The starting design was a 94-residue minibinder lying with its second helix across the target, a [ribosomal protein bS18]-alanine N-acetyltransferase from unclassified Elusimicrobiota. All structures and binding effects here were computed, not measured.

Target sequence: MESNFKIREICLEDIDYILKIEQESHPDPWSRKMFENELKLDYSNFFIGNIKSEIVSYIIFWHVIDEAYLTNITVSKDYRKLGIGEKMLNFAIGISKSLEIKKMLLEVRENNLPAILFYKKHGFKETYIRKKYYSNSENAIVMERSL

Starting design: MVLGVDLKRLKEEDKEAYKELFRLAWFAYMAAIREGVGMEITVYSPDDPEKLLSASSEGLGEYNPNSPELKEIREKLKEWAKRNPDYVKDIEEE

Backbone model:
Amino acid sequence: MESNFKIREICLEDIDYILKIEQESHPDPWSRKMFENELKLDYSNFFIGNIKSEIVSYIIFWHVIDEAYLTNITVSKDYRKLGIGEKMLNFAIGISKSLEIKKMLLEVRENNLPAILFYKKHGFKETYIRKKYYSNSENAIVMERSL
Amino acid sequence: MVLGVDLKRLKEEDKEAYKELFRLAWFAYMAAIREGVGMEITVYSPDDPEKLLSASSEGLGEYNPNSPELKEIREKLKEWAKRNPDYVKDIEEE
């Protein structure tokens, strides 16, 4: 399994496959246009993880001066609990360190306890909450890690 | 909201203001996704061929100008613009 898992930069042709995973993985999935726009942004870093040419995961983070903003990290539901999320996150952290990034930020839904515990395991700490005032939507927790 | 900023000069002269602008744009982007509403922030530099920041939630839902979180972020972007006027080339407030 591990010897067949590879990470590479995205290409435009991958987006159809990514959209399927996104729609299965999130209640508020990104649109095709949003993914296509990321390819045009010089501050965006967009990688996919695959097993034997099947795309099973992807990660997007913005690089702004000495900070990284983890914008999307997703693992196909069929490939969860295999350590792929950890491999993707560690890859992004490694690239960020090589770029002399000093801090990584992310947002996570406050009721997504598995994700919160996952990020804490990897050195992220909660910093504050972004509140939703007039909706049934969850609050978002901003988490940070020094690199 | 449209915010025209001399991004190249800002990045060279005030990295903290540059980071603050991008963090606000990023928060708006993530908030629009969570709320399922459309929002567009266009940040550009006329002398830079790169398109540096566009936040759009096209396909997520109708634009909701009364979203409390997005309204708060738009106010913070207006305040950012007031604090950094020498870099602001255009602003369209909603």

Along that helix, binder Tyr18 and Phe22 lay against target Val64, binder Trp26 against target Trp62 and Tyr69, and binder Tyr29 against target Trp30 and Met34. A strand, a loop and the third helix added contacts around it. Each step mutated the best design so far, called the incumbent.

## Step 1: positions 19, 27 and 35

The binder mutations were Lys19 to Phe, Phe27 to Leu and Glu35 to Asp. Lys19 had formed a salt bridge with target Asp66, Phe27 had touched target Glu107, Arg130 and Val142, and Glu35 had paired with target Lys132.

This variant was predicted to bind far more loosely than the incumbent. Asp35 kept its pairing, but Phe19 had no charge to offer target Asp66, and Leu27 reached only target Arg130. Either loss could have mattered.

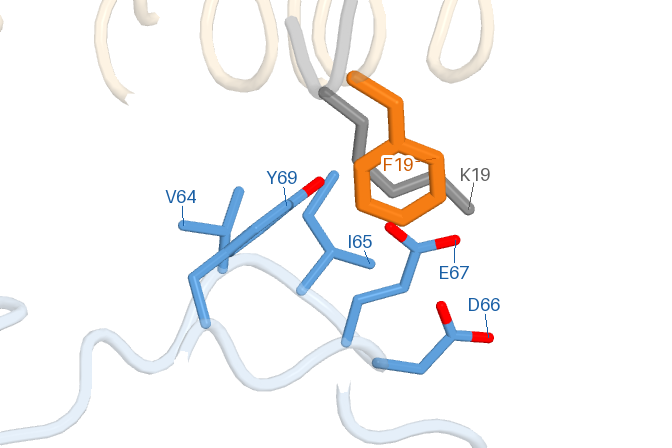
Lys19 to Phe near target Val64, Ile65, Asp66 and Glu67, with the old side chain gray, the new one orange and target residues blue. Here and below, any dashes link polar atoms that lie close in one sampled model; the text follows the consensus of the predictions, so the two can differ.

## Step 2: positions 33 and 34

Binder Ile33, resting on target Trp30 and Met34, went to Phe. Binder Arg34, paired with target Glu107 but close to the positive Arg130 and Lys132, went to Asn.

Computed against the incumbent, binding was about level, and neither mutation was kept. Phe33 had the same partners, while Asn34 only grazed target Asp28. Relief from repulsion may have offset the lost salt bridge.

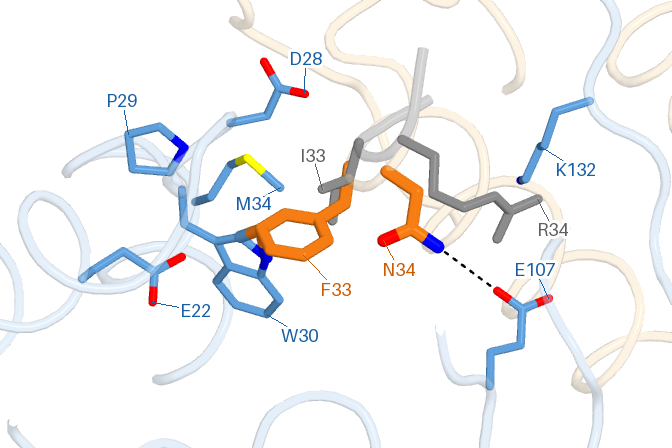
Arg34 to Asn and Ile33 to Phe, with target Asp28, Trp30, Met34 and Glu107.

## Step 3: positions 15, 22 and 23

Binder Lys15 went to Phe, Phe22 to Ala and Arg23 to Asn. They had, respectively, touched target Ile65, covered target Tyr43 and Val64, and formed a salt bridge with target Glu67.

Relative to the incumbent, predicted binding was far worse. The binder could not be placed reliably, so its new contacts were unknown. Removing a ring and a charge together plausibly undermined the helix's seating.

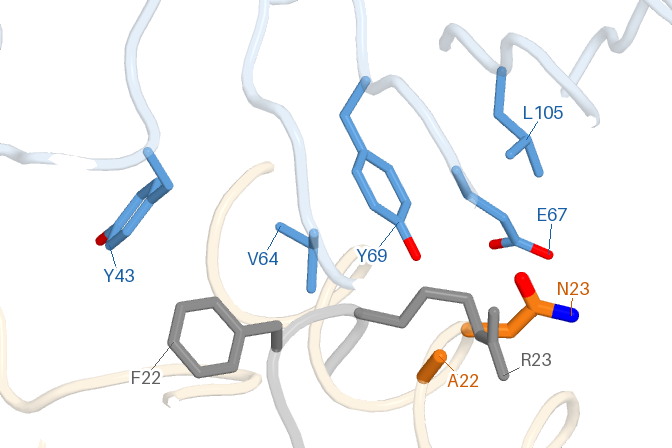
Arg23 to Asn and Phe22 to Ala, with target Tyr43, Val64 and Glu67.

## Step 4: positions 15 and 22

Binder Lys15, beside target Ile65, went to Glu, and Phe22, on target Tyr43 and Val64, went to Met.

The variant was expected to bind much like the incumbent, which stayed. Glu15 still touched target Ile65, and Met22 kept both partners and added target Trp62. A flexible hydrophobic chain apparently could replace the ring.

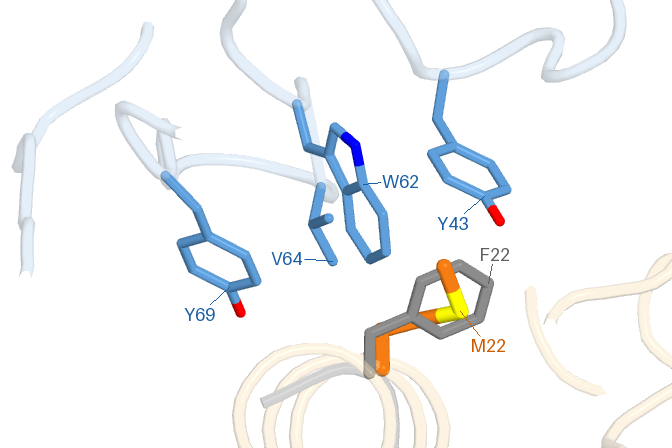
Phe22 to Met among target Tyr43, Trp62, Val64 and Tyr69.

## Step 5: positions 18, 23 and 34

The binder mutations were Tyr18 to Glu, Arg23 to Glu and Arg34 to Lys. Tyr18 had covered target Val64 and Ile65, and the arginines had paired with target Glu67 and Glu107, respectively.

The computed outcome was strongly negative for binding. Lys34 preserved its salt bridge, but Glu18 lost target Val64 and Glu23 lost target Glu67. Two new acids near the target's acidic Asp66 and Glu67 were the likelier cause.

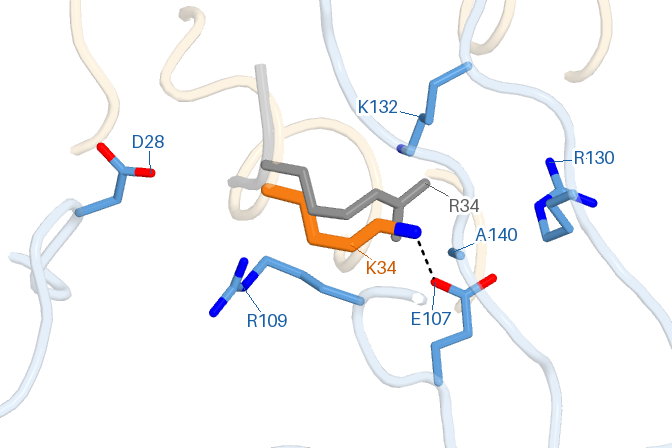
Arg34 to Lys near target Glu107, Arg130 and Lys132.

## Step 6: positions 52, 57 and 58

Binder Leu52 went to Phe, Ser57 to Glu and Glu58 to Asp. Leu52 and Glu58 had made backbone hydrogen bonds to target Tyr43 and Ser31, respectively, while Ser57 had brushed target Met34.

Predicted binding was about the same as the incumbent's, so nothing was carried forward. Phe52 kept its backbone bond, Glu57 had no lasting partner, and Asp58 made only glancing contacts. This edge seemed fairly tolerant.

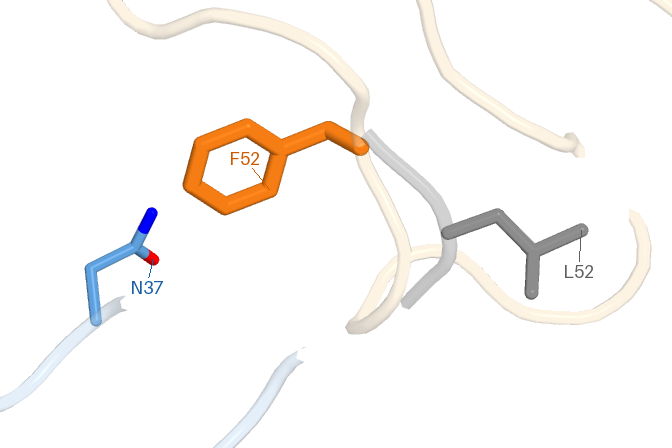
Leu52 to Phe near target Asn37, with the old binder laid onto the new pose.

## Step 7: positions 22, 23 and 52

Binder Phe22 went to Ile, Arg23 to Phe and Leu52 to Asn. Phe22 had touched target Tyr43 and Val64, Arg23 had paired with target Glu67, and Leu52's backbone had bonded to target Tyr43.

The variant was modelled as binding more loosely. Ile22 traded target Tyr43 for Trp62, Phe23 leaned on target Tyr69, and Asn52 lost steady contact. The new packing apparently did not repay those losses, including the salt bridge.

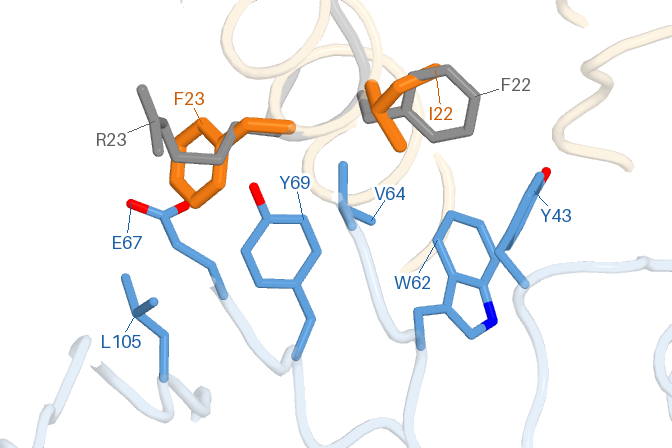
Phe22 to Ile and Arg23 to Phe, with target Tyr43, Trp62, Glu67 and Tyr69.

## Step 8: positions 27 and 30

Binder Phe27, against target Glu107, Arg130 and Val142, went to Trp. Binder Met30, against target Thr71 and Glu107, went to Ser.

Computed against the incumbent, the outcome was positive for binding, and this became the new incumbent. Trp27 rested on target Arg130 alone, and Ser30 hardly reached the target. Elsewhere, binder Trp26 gained target Leu105 but lost its hydrogen bond to Thr71, and binder Glu58 paired with target Lys33. A broad indole ring can suit arginine, though the contacts did not clearly explain the gain.

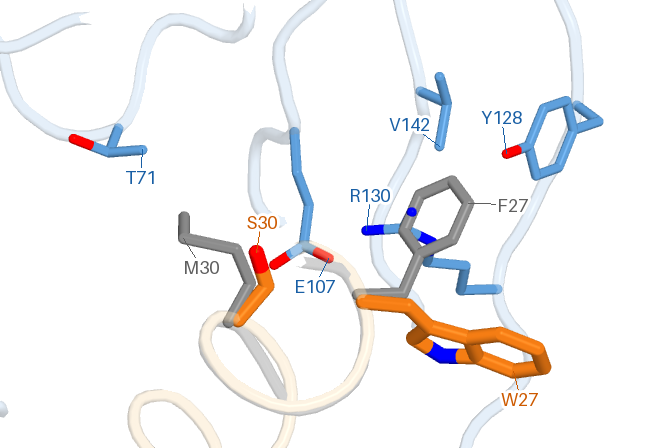
Phe27 to Trp and Met30 to Ser, with target Thr71, Glu107, Arg130 and Val142.

## Step 9: positions 23, 26 and 69

The binder mutations were Arg23 to Ile, Trp26 to Arg and Glu69 to Ile. Arg23 had paired with target Glu67, Trp26 had nestled among target Trp62, Tyr69, Leu105 and Leu106, and Glu69 had touched target Tyr133.

Relative to the incumbent, predicted binding fell sharply. The pose shifted, Ile23 lacked the salt bridge, Arg26 kept only target Trp62, and binder Tyr29 lost its hydrogen bond to target Glu38. A charge probably suited Trp26's hydrophobic site poorly.

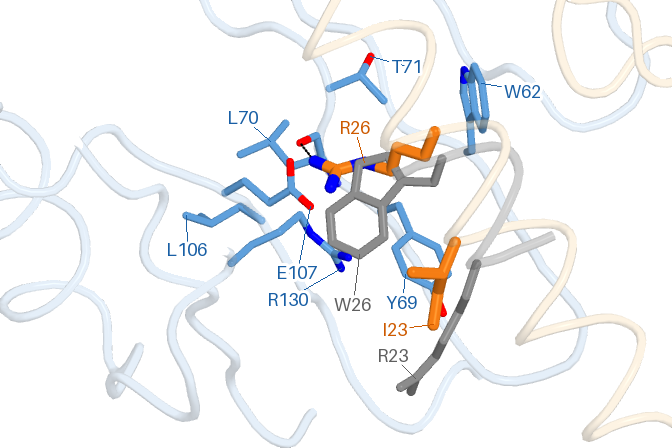
Trp26 to Arg and Arg23 to Ile, with target Trp62, Tyr69 and Leu106.

## Step 10: positions 27, 59 and 69

Binder Trp27 went to Phe, Gly59 to Thr and Glu69 to Gly. They had touched target Arg130, Ser31 (faintly) and Tyr133, respectively.

This variant was predicted to bind far more loosely. Yet Phe27 added target Tyr128 and Val142, and Thr59 made a backbone hydrogen bond to target Ser31. Gly69 hardly met the target, and glycine may also have destabilized the third helix.

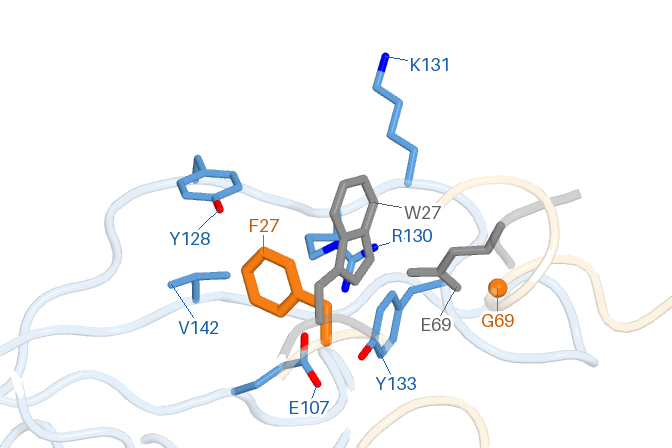
Trp27 to Phe and Glu69 to Gly, with target Tyr128, Arg130, Tyr133 and Val142.

## Step 11: positions 54, 56 and 69

Binder Ser54 went to Gln, Ser56 to Thr and Glu69 to Arg. Ser54's backbone had bonded to target Tyr43, Ser56 had grazed target Met34, and Glu69 had touched target Tyr133.

The computed effect on binding was strongly negative. Arg69 bonded to the target backbone at Lys132 and Tyr133, but Gln54 and Thr56 held no steady contact, and binder Arg34 lost target Glu107. An added positive charge may have been unwelcome beside this basic stretch.

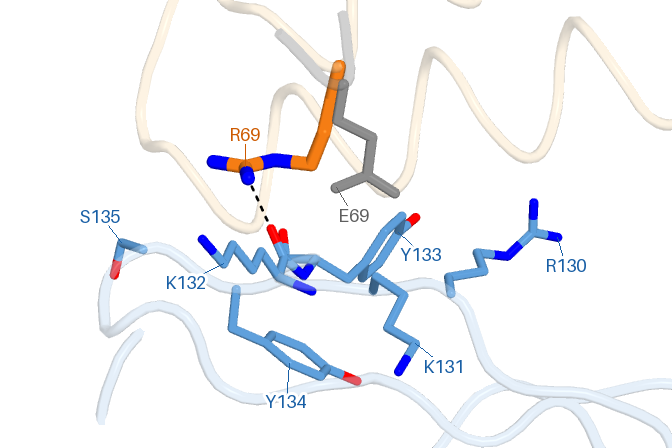
Glu69 to Arg beside target Arg130, Lys132 and Tyr133.

## Step 12: positions 11 and 58

Binder Lys11, on target Ile65, went to Ile. Binder Glu58, with a salt bridge to target Lys33 and a backbone bond to target Ser31, went to Gly.

Relative to the incumbent, the variant was expected to bind worse. Ile11 kept its partner, whereas Gly58 lost both. Since Asp58 had been tolerated, the missing charge or a floppier loop may have been responsible.

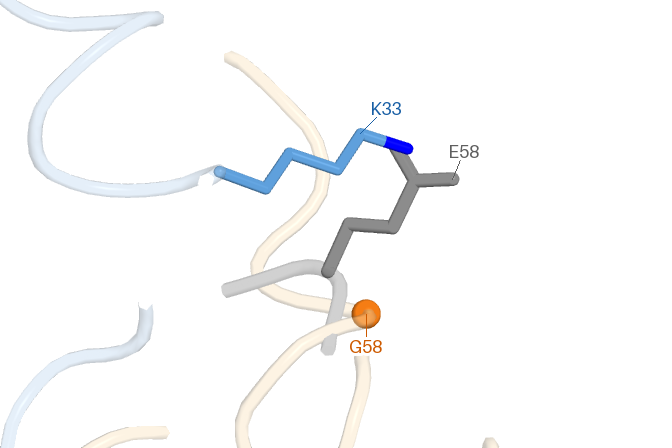
Glu58 to Gly near target Lys33.

## Step 13: positions 22, 27 and 29

The binder mutations were Phe22 to Met, Trp27 to Phe and Tyr29 to Met. Phe22 had touched target Tyr43 and Val64, and Trp27 target Arg130. Tyr29 had lain against target Trp30, Met34 and Trp62 while hydrogen bonding to Glu38.

Looser binding was predicted. All three replacements retained the packing partners, but Met29 had no hydroxyl for target Glu38. Met22 had been tolerated earlier, so suspicion fell on that lost bond and the smaller ring at 27.

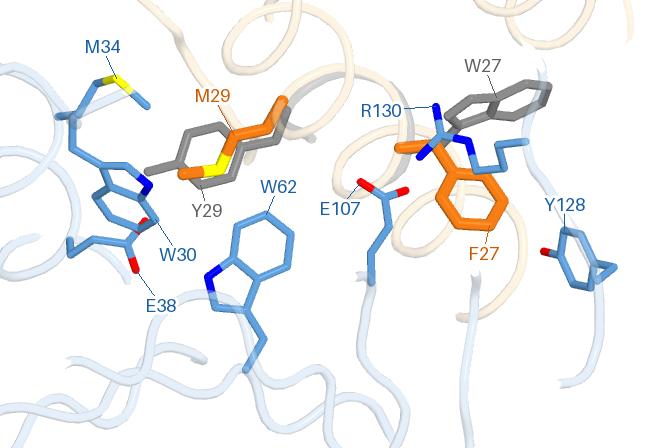
Tyr29 to Met and Trp27 to Phe, with target Trp30, Met34, Glu38 and Arg130.

## Step 14: positions 19, 52 and 60

Binder Lys19 went to Asn, Leu52 to Ala and Leu60 to Met. Lys19 had paired with target Asp66, Leu52 had brushed target Leu41 and Tyr43, and Leu60 had covered target Trp30 and Met34.

Computed against the incumbent, binding was far weaker. Asn19 offered target Asp66 only a neutral hydrogen bond, Ala52 lost contact, and Met60 kept only target Met34. The missing charge and thinner packing may both have contributed.

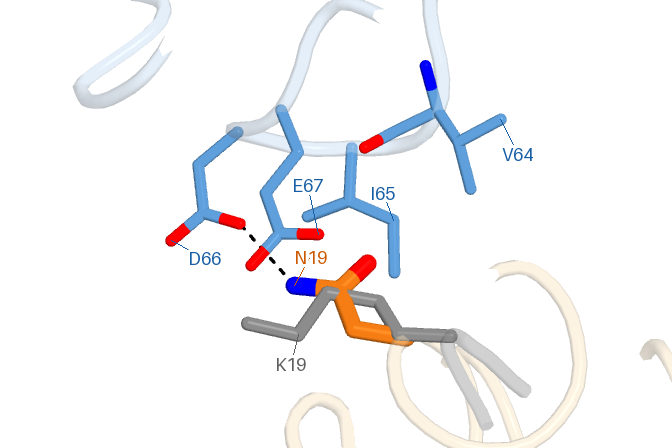
Lys19 to Asn near target Ile65, Asp66 and Glu67.

## Step 15: positions 18 and 27

Binder Tyr18, on target Val64 and Ile65, went to Phe, and Trp27, on target Arg130, went to Asn.

Relative to the incumbent, predicted binding was much worse. Phe18 kept both partners, and Asn27 touched and hydrogen bonded to target Arg130. The contacts explained little, though losing the broad ring was a plausible cause.

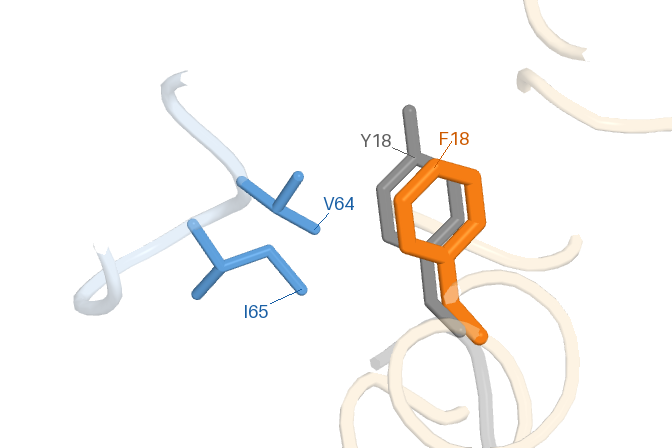
Tyr18 to Phe against target Val64 and Ile65.

## Step 16: positions 11, 30 and 62

The binder mutations were Lys11 to Leu, Ser30 to Met and Glu62 to Pro. Lys11 had touched target Ile65, Ser30 had grazed target Glu107 and Arg130, and Glu62 had no steady partner.

The variant was predicted to bind more tightly and became the incumbent. Leu11 met target Ile65, the restored Met30 reached target Glu107, and binder Tyr29 regained target Thr71. Pro62 made no steady contact but may have stiffened its loop. No mutation could be credited alone.

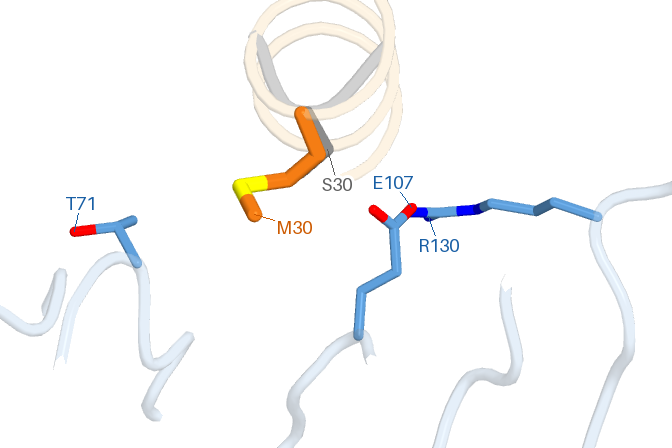
Ser30 to Met near target Thr71, Glu107 and Arg130.

## Step 17: positions 19, 53 and 72

Binder Lys19 went to Gln, Leu53 to Asn and Glu72 to Leu. Lys19 had paired with target Asp66, Leu53 had brushed target Tyr43, and Glu72 had hydrogen bonded to target Tyr133.

The computed outcome was negative for binding. Gln19 hydrogen bonded to target Asp66 and the Val64 backbone, and Asn53 touched target Tyr43. However, Leu72 lost its hydrogen bond, as did binder Ser54. Again, a neutral residue at 19 seemed a poor substitute for lysine.

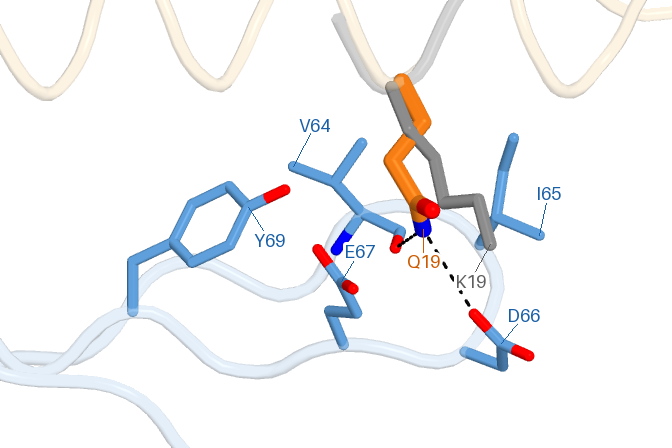
Lys19 to Gln near target Val64, Asp66 and Glu67.

## Step 18: positions 25, 55 and 60

Binder Ala25 went to Leu, Ala55 to Ser and Leu60 to Ala. Both alanines had grazed target Trp62, and Leu60 had rested on target Met34.

Relative to the incumbent, binding was predicted to be worse. Leu25 gained nothing, Ser55 lost contact, and Ala60 scarcely reached target Met34. Binder Ser57 and Glu58 also lost contacts, suggesting that Leu60 had helped seat the loop.

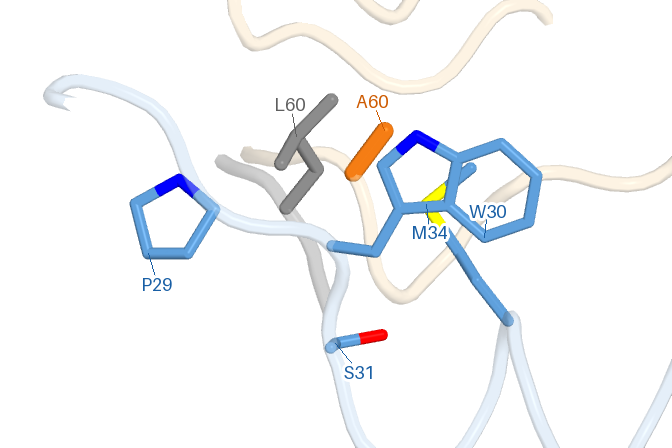
Leu60 to Ala near target Trp30, Ser31 and Met34.

## What the predictions favored

The best design came from step 16: MVLGVDLKRLLEEDKEAYKELFRLAWWAYMAAIREGVGMEITVYSPDDPEKLLSASSEGLGPYNPNSPELKEIREKLKEWAKRNPDYVKDIEEE

It differed from the start by Lys11 to Leu, Phe27 to Trp and Glu62 to Pro. Its predicted binding was far better, with a confidently modelled interface.

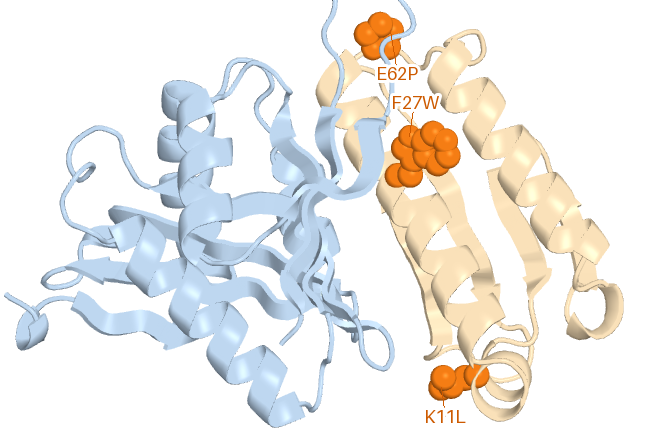
The final complex, with the target pale blue, the binder pale orange and side chains that differ from the start as orange spheres.

Because mutations came in groups, the preferences at single positions remained inferences. The predictions favored a second helix presenting hydrophobic side chains: Tyr18 and Phe or Met at 22 for target Val64, Trp26 for the site around target Trp62, and Trp27 for target Arg130. Binder Tyr29 supplied both a ring and a hydroxyl for target Glu38, with Met30 adding packing nearby. Target Asp66 and Glu67 appeared to want positive partners, since every variant replacing binder Lys19 or Arg23 fared worse.

At the edges, the predictions favored Leu60 on target Met34, an acid at binder position 58 near target Lys33, and Glu69 beside target Tyr133. Binder positions 15, 33 and 34 tolerated some change. They argued against acids facing the target's acidic loop, a charge in Trp26's site, and trading large hydrophobic side chains for small or polar ones.